# Side-chain replacements in a minibinder against a hemerythrin-like protein

The surface that the binder covers on its target, a bacterial hemerythrin-like domain-containing protein, is mostly helical. It runs from a loop near the N-terminus along a helix bearing both charged and nonpolar side chains, and extends onto neighbouring helices. The 81-residue minibinder meets it chiefly through its first and third helices.

Target sequence: MLFTIGRKRHSEELVDLLLACHGRIRSFLEIAVSIGERPNVSEDEVADGSARVQRYFSEALPLHVEDEEQGVLPRLHGRSPDLDRALERMSEEHDRHVRPVRRLCELCAALRSEPGAAIVRVELAGVARRLRAELEPHLEAEELLVFPAIRSLLTVEEQQAIVRELRARRQAP

Starting binder sequence: MSEEERKVRFYRALFYRAYREFIRDNPFRFLGAGSGDREPFRSLREEFLRHFKRRFPDQIDPEDEELIEELVEEFMARLFF

Co-folded model of the target and the binder:
């Protein structure tokens, strides 16, 4: 757990944790697009935003992908043909995002060092917009097809096992 | 599932809908809140709560004001930390 703010009153379900990850993905995509598109972003905002976008997509996004592919997918696979197709599509889309995400991170690294580099900002906007266009339907499909299946098909014990794996994955050295 | 748990799920679903609009309009406010400085996070959380109340006024039970404030705090904190 990365935070201790506020009093925890309500149990955290697996789906809530996965949805929070999706919220972060969407937030950092909007930052990346804005760094590249908005004319009045200060150099300090470009440098800081680029550092945070880079850190999220290089460090946190891979863990979220592992949550889905190593935790969720093996427990849902085989329960229905429609769900199996959604899980296969999910995994294929994860592979397709690897190169665009790597490029996004490279551009962010460059802008951390040289936040006034106009050509790099233009390239970032293009990469970020294309990635947003690809990721949004991917996230929506998970939210409409995969996450409801977690709630309907997995026992509390299975869901808790995935949560333990998710937390352990983030605590490894 | 208890009635309170159903209510929590209901408000969380609305938070995600409100948040997608909110971050589109306020992307750089997200950067300040994630710096570890409590003031930008508290300011962003309060602004989000106002946005949520404006967007879904008819879906908020007046008796749930304290619950919603706690849930927004959990929701926003989860997004940054």
């Amino acid at each position: 757990m990365l935070f201790t703010i506020g009093r925890k009153r309500h149990s955290e379900e697996l789906v809530d944790l996965l949805l929070a990850c999706h919220g972060r993905i969407r937030s950092f995509l909007e930052i990346a697009v804005s760094i590249g598109e908005r004319p009045n972003v200060s150099e300090d905002e470009v440098a800081d935003g680029s550092a945070r976008v880079q850190r999220y997509f290089s460090e946190a996004l891979p863990l979220h992908v592992e949550d889905e592919e190593q935790g969720v997918l093996p427990r849902l696979h085989g329960r229905s043909p429609d769900l199996d197709r959604a899980l296969e599509r999910m995994s294929e889309e994860h592979d397709r995002h690897v190169r665009p995400v790597r490029r996004l991170c490279e551009l962010c690294a460059a802008l951390r060092s040289e936040p006034g580099a106009a050509i790099v900002r233009v390239e970032l906007a293009g990469v970020a917009r294309r990635l947003r266009a690809e990721l949004e339907p991917h996230l929506e499909a998970e939210e409409l097809l995969v996450f409801p299946a977690i709630r309907s098909l997995l026992t509390v014990e299975e869901q808790q096992a995935i949560v333990r794996e998710l937390r352990a994955r983030r605590q490894a050295p | 599932m208890s009635e309170e748990e159903r209510k929590v799920r209901f408000y969380r679903a609305l938070f995600y809908r409100a948040y997608r609009e909110f971050i589109r309009d306020n992307p750089f406010r997200f950067l300040g809140a994630g710096s570890g400085d409590r003031e930008p996070f508290r300011s962003l959380r309060e602004e989000f709560l106002r946005h949520f109340k404006r967007r879904f006024p008819d879906q908020i039970d007046p008796e749930d004001e304290e619950l919603i404030e706690e849930l927004v705090e959990e929701f926003m904190a989860r997004l940054f930390f």

All structures and outcomes here come from computational prediction, and none from experiment. Each variant is built on and compared with the reference, the best design up to that point. Replacements always refer to the binder.

## 1. F30W

Applied to the starting binder, F30W is predicted to be neutral for binding. Phe30, in helix 1, rests against the target's Ser27, Phe28 and Ile31, and tryptophan meets the same residues. The patch apparently accepts a larger aromatic ring without rewarding it, and the reference is unchanged.

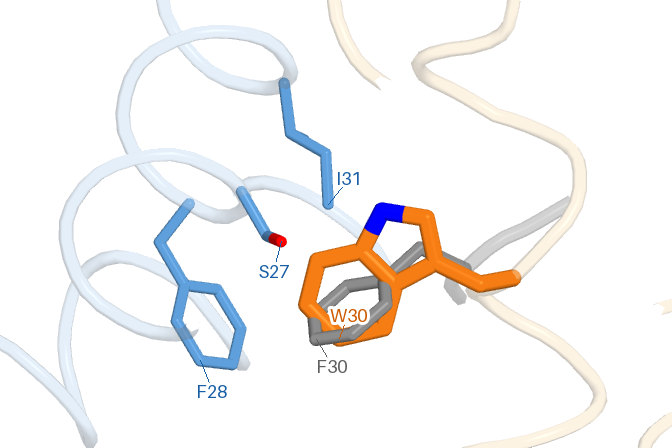
F30W beside the target's Ser27, Phe28 and Ile31, with the old side chain in gray, the new one in orange and target residues in blue. These views use one predicted model apiece and draw its polar contacts as dashes; the discussion ignores those that don't recur across predictions.

## 2. F30H + E70A + E74S

Against the reference, F30H + E70A + E74S loses heavily on predicted affinity and is discarded. It cannot be placed reliably on the target. Histidine brings a polar ring to a largely nonpolar patch, while in helix 3 Glu74 had hydrogen-bonded to the backbone of the target's Arg9 and Glu70 had only grazed the surface. The replacements at 30 and 74 are plausible causes, but neither is isolated.

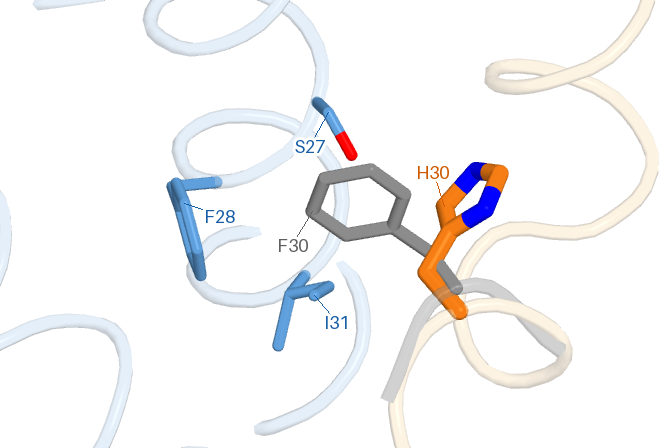
F30H with the target's Ser27, Phe28 and Ile31.

## 3. E4A + A77V + R78E

The E4A + A77V + R78E variant is expected to bind about as well as the reference, which stays in place. Positions 4 and 77 have little contact before or after. Reversing the charge at 78 removes a salt bridge to the target's Glu12, but the glutamate hydrogen-bonds to the backbone of the target's Ser11. The binder also shifts, and its Arg24 pairs with the target's Glu30, so gains may offset losses.

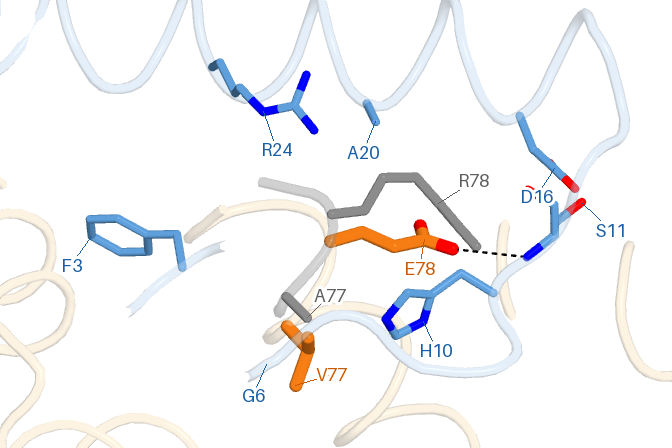
R78E and A77V with target residues including Phe3, Ser11, Ala20 and Arg24.

## 4. F28N

When F28N is modelled, the complex is greatly destabilized, and the replacement is dropped. The binder's Phe28, in helix 1, lies against the target's Ser34, Ile35 and Val41; with asparagine, no dependable binding mode emerges. A small polar amide probably cannot substitute for a ring covering these aliphatic side chains.

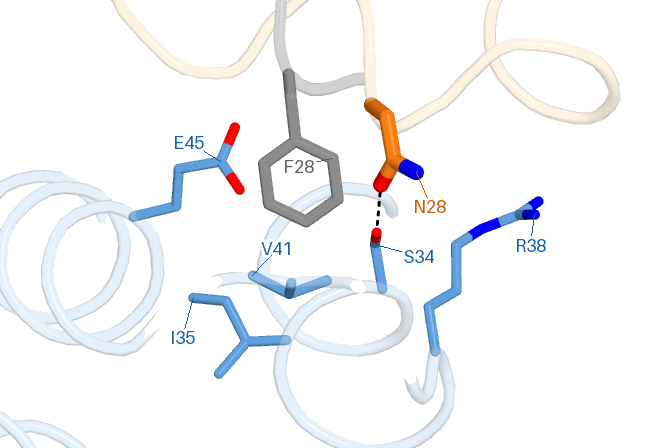
F28N with the target's Ser34, Ile35, Arg38, Val41 and Glu45.

## 5. P27Y + F30M + E73F

P27Y + F30M + E73F is predicted to make a much looser binder and is not kept. Its position on the target is uncertain. Pro27 sits against the target's Glu30, Ile31, Ser34 and Arg38, where tyrosine may be too bulky. However, the variant also gives up the ring at 30 and the hydrogen bond from Glu73 to the backbone of the target's Gly6.

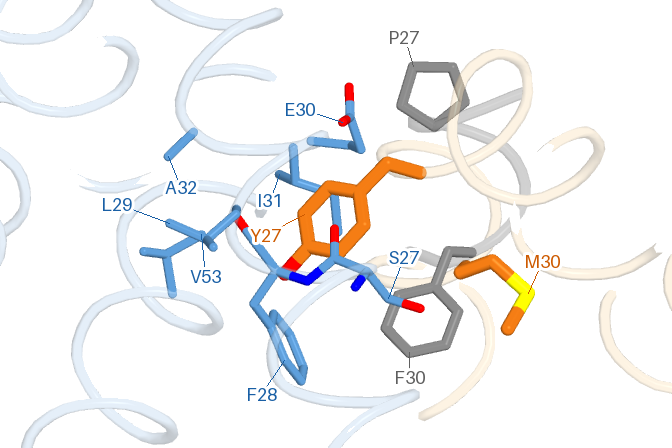
P27Y and F30M, laid onto the earlier design's pose, near the target's Ser27, Phe28, Glu30 and Ile31.

## 6. P27I + L31K + E73I

The binder bearing P27I + L31K + E73I is computed to engage the target far less tightly and is set aside. Again no reliable placement is found. Leu31 normally contacts the target's Ile31, Gly49 and Arg52, so lysine would bring positive charge beside both a nonpolar residue and an arginine. The branched side chain at 27 and the loss of Glu73 could also contribute.

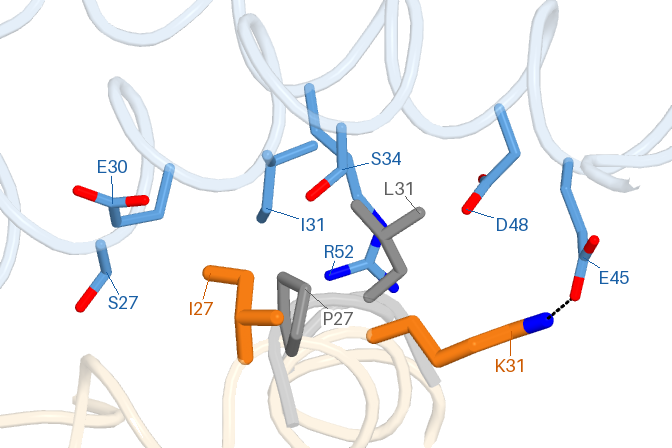
P27I and L31K with target residues including Glu30, Ile31, Ser34 and Arg52.

## 7. V8R

V8R is predicted to be beneficial for binding, and this variant becomes the reference. Val8, early in helix 1, touches the target's His10, whereas arginine has no persistent partner. Elsewhere, the binder's Arg9 moves its salt bridge from the target's Glu13 to Glu12, and the binder's Tyr19 and Arg24 settle against the target's Gly23 and Glu30. Local contacts do not explain the gain, which may be indirect.

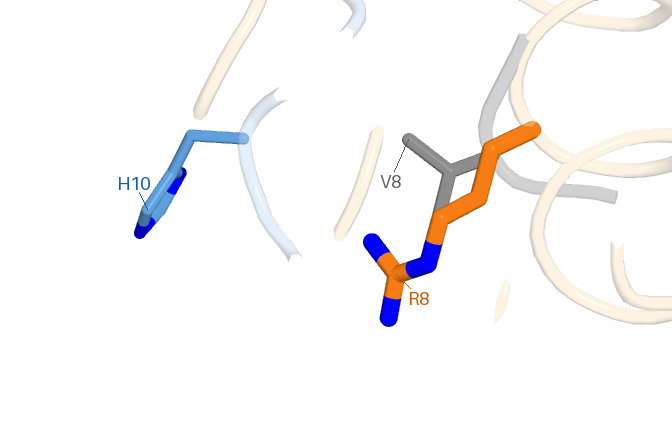
V8R beside the target's His10.

## 8. L79I

Against the new reference, L79I loses on predicted affinity and is not retained. Leu79, at the end of helix 3, covers the target's Gly23. Isoleucine keeps that contact and adds the target's Ala20 and a backbone hydrogen bond to its Arg24. The binder's Phe30, however, loses touch with the target's Phe28, so a local gain may carry a distant cost.

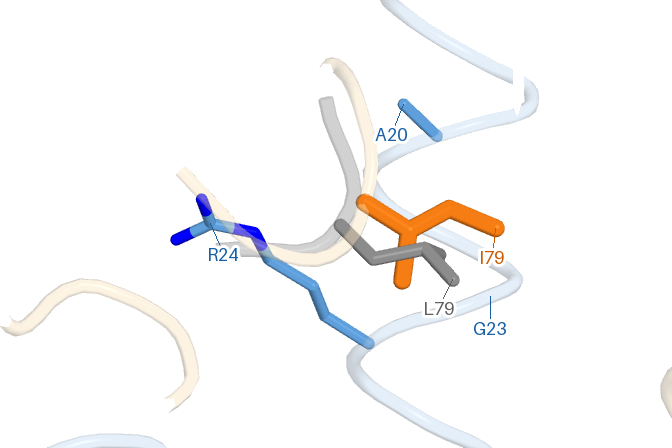
L79I with the target's Ala20, Gly23 and Arg24.

## 9. D25S + G34P + L79M

The D25S + G34P + L79M variant is expected to bind far worse, leaving the reference unchanged. Position 25 remains marginal, proline loses the faint contact of Gly34 with the target's Arg52, and methionine reaches the target's Ala20 as well as Gly23. The binder's Ile23 and Phe30 both leave the target's Ser27, and its Tyr16 loses a hydrogen bond to the Ala20 backbone. Proline may distort the end of helix 1, although its effect is not isolated.

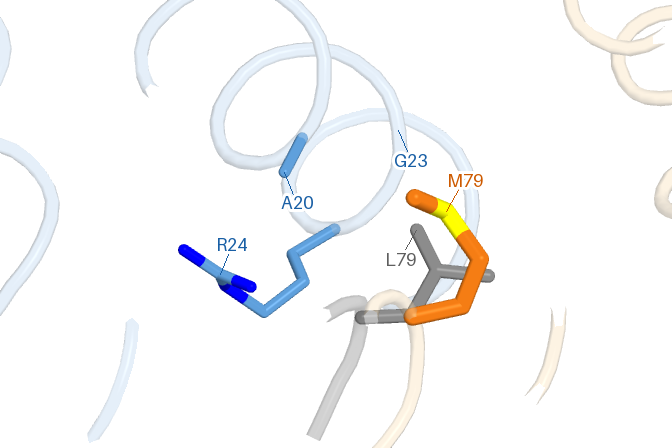
L79M with the target's Ala20, Gly23 and Arg24.

## 10. R12K + I23K + R24K

With R12K + I23K + R24K, the modelled complex is strongly destabilized, and the variant is rejected. No trustworthy arrangement is obtained. The binder's Arg12 and Arg24 form salt bridges with the target's Asp16 and Glu30, which lysine could in principle preserve. The more drastic change is at Ile23, where a charge replaces a nonpolar group lying against the target's Ser27.

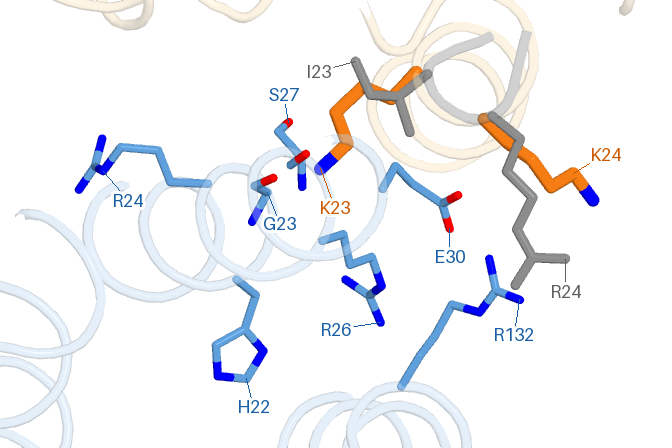
I23K and R24K, laid onto the earlier design's pose, near the target's Arg26, Ser27, Glu30 and Arg132.

## 11. I23A

I23A alone is predicted to give a much looser binder and is also discarded. Shortening the side chain that covers the target's Ser27 leaves the binder without a well-defined position. This suggests that position 23 needs nonpolar bulk, and that lysine there could have sufficed to undermine the preceding variant.

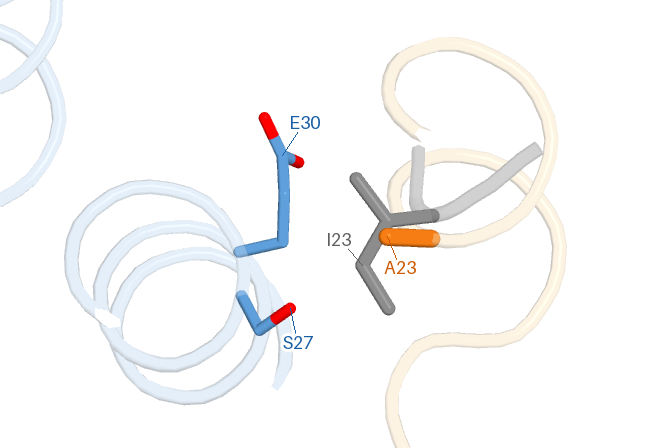
I23A with the target's Ser27 and Glu30.

## 12. R24A

The binder bearing R24A is computed to engage the target about as tightly as the reference, which is retained. Alanine gives up the salt bridge with the target's Glu30, but also removes a positive charge near the target's Arg132. Attraction and repulsion may roughly cancel at this position.

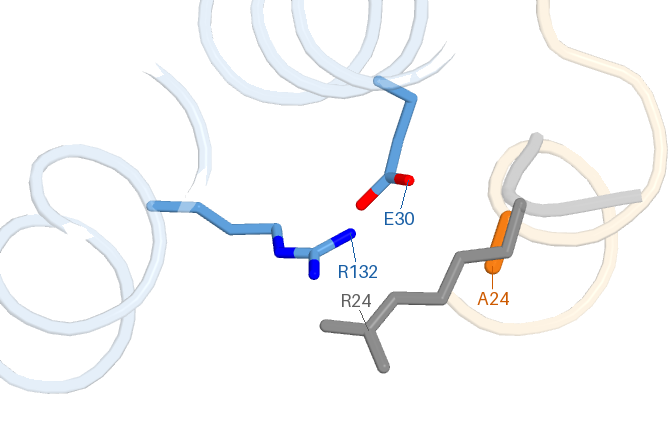
R24A with the target's Glu30 and Arg132.

## 13. R9Y + R12Q + G34S

Applied to the reference, R9Y + R12Q + G34S is predicted to benefit binding, and all three replacements are carried forward. The binder's Arg9 pairs with the target's Glu12 but lies against the like-charged Arg151; tyrosine keeps the Arg151 contact and hydrogen-bonds to the target's Glu13. Gln12 trades a salt bridge with the target's Asp16 for hydrogen bonds to both Asp16 and Arg151, and the binder's new Ser34 hydrogen-bonds to the target's Arg52. Neutral polar groups plausibly suit this mixed-charge surface, though the credit cannot be divided.

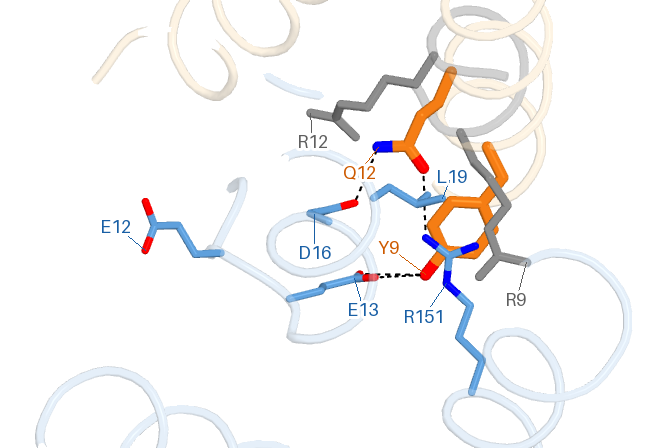
R9Y and R12Q with the target's Glu12, Glu13, Asp16, Leu19 and Arg151.

## 14. P27A

Against that reference, P27A wins on predicted affinity and is adopted. Alanine still touches the target's Glu30 and Ile31, but no longer its Ser34 or Arg38. Since contacts are lost at this position, the benefit may lie in the backbone: alanine is small and, unlike proline, readily supports a helix. A preference for small residues would also fit the earlier tyrosine and isoleucine variants.

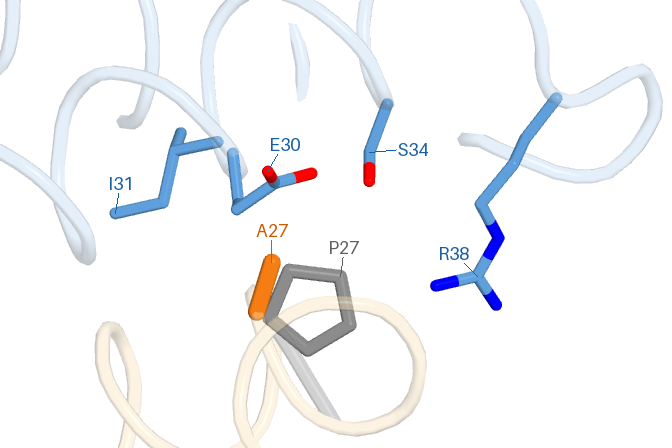
P27A with the target's Glu30, Ile31, Ser34 and Arg38.

## 15. L79I

On this background, the L79I variant is expected to bind about as well as the reference and is not adopted. Isoleucine keeps contact with the target's Gly23 and adds contact and a backbone hydrogen bond with its Arg24, while the binder's Ile23 and Leu31 lose the target's Glu30 and Gly49, respectively. The earlier penalty seems to depend on context, but isoleucine helps in neither setting.

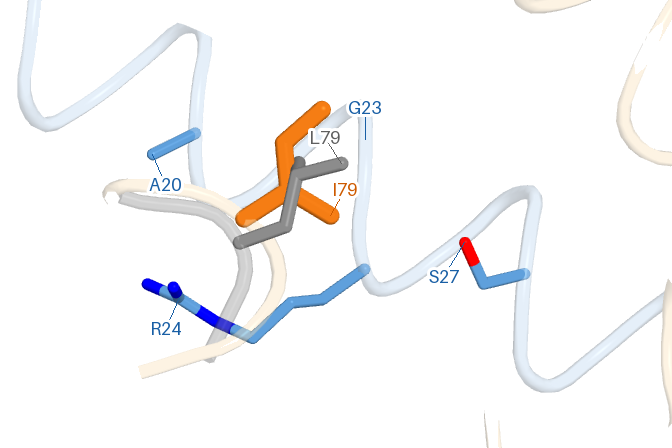
L79I with the target's Ala20, Gly23, Arg24 and Ser27.

## The resulting design and what the target favors

The best design carries V8R + R9Y + R12Q + P27A + G34S and is predicted to bind far better than the starting binder.

Final binder sequence: MSEEERKRYFYQALFYRAYREFIRDNAFRFLGASSGDREPFRSLREEFLRHFKRRFPDQIDPEDEELIEELVEEFMARLFF

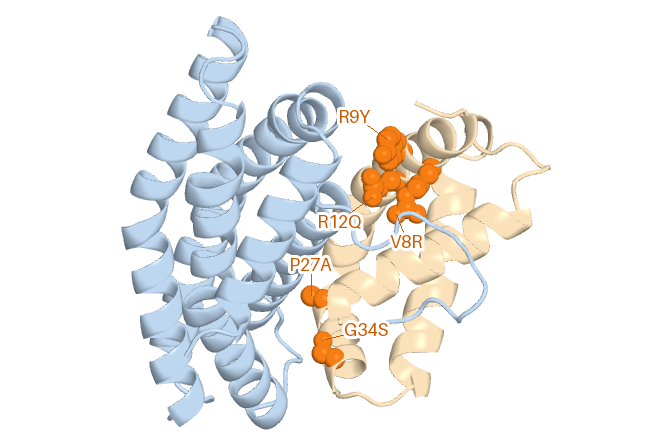
The final complex, with the target in pale blue, the binder in pale orange and side chains that differ from the start as orange spheres.

The predictions favor a nonpolar core on binder helix 1, with Ile23 over the target's Ser27 and Phe28 against its Ile35 and Val41. These have the clearest support from single replacements. The core also includes an aromatic ring at 30, Leu31 beside the target's Ile31, and a small residue at 27, where alanine outperforms proline.

Toward the binder's N-terminus, the predictions favor Tyr9 and Gln12, neutral hydrogen-bonding residues facing the target's Glu13, Asp16 and Arg151, together with Arg8, which pairs with Asp16 in the final model. Serine at 34 belongs to the same successful combination as Tyr9 and Gln12, though its hydrogen bond is not evident in that model. The binder's Tyr16, Tyr19 and Arg20 supply further polar contacts but remain untested, while positions 24 and 78 appear tolerant and leucine is unsurpassed at 79.

The changes to avoid are shrinking Ile23 or making Phe28 small and polar and, less certainly, placing charge in the core, bulk at 27 or proline at 34.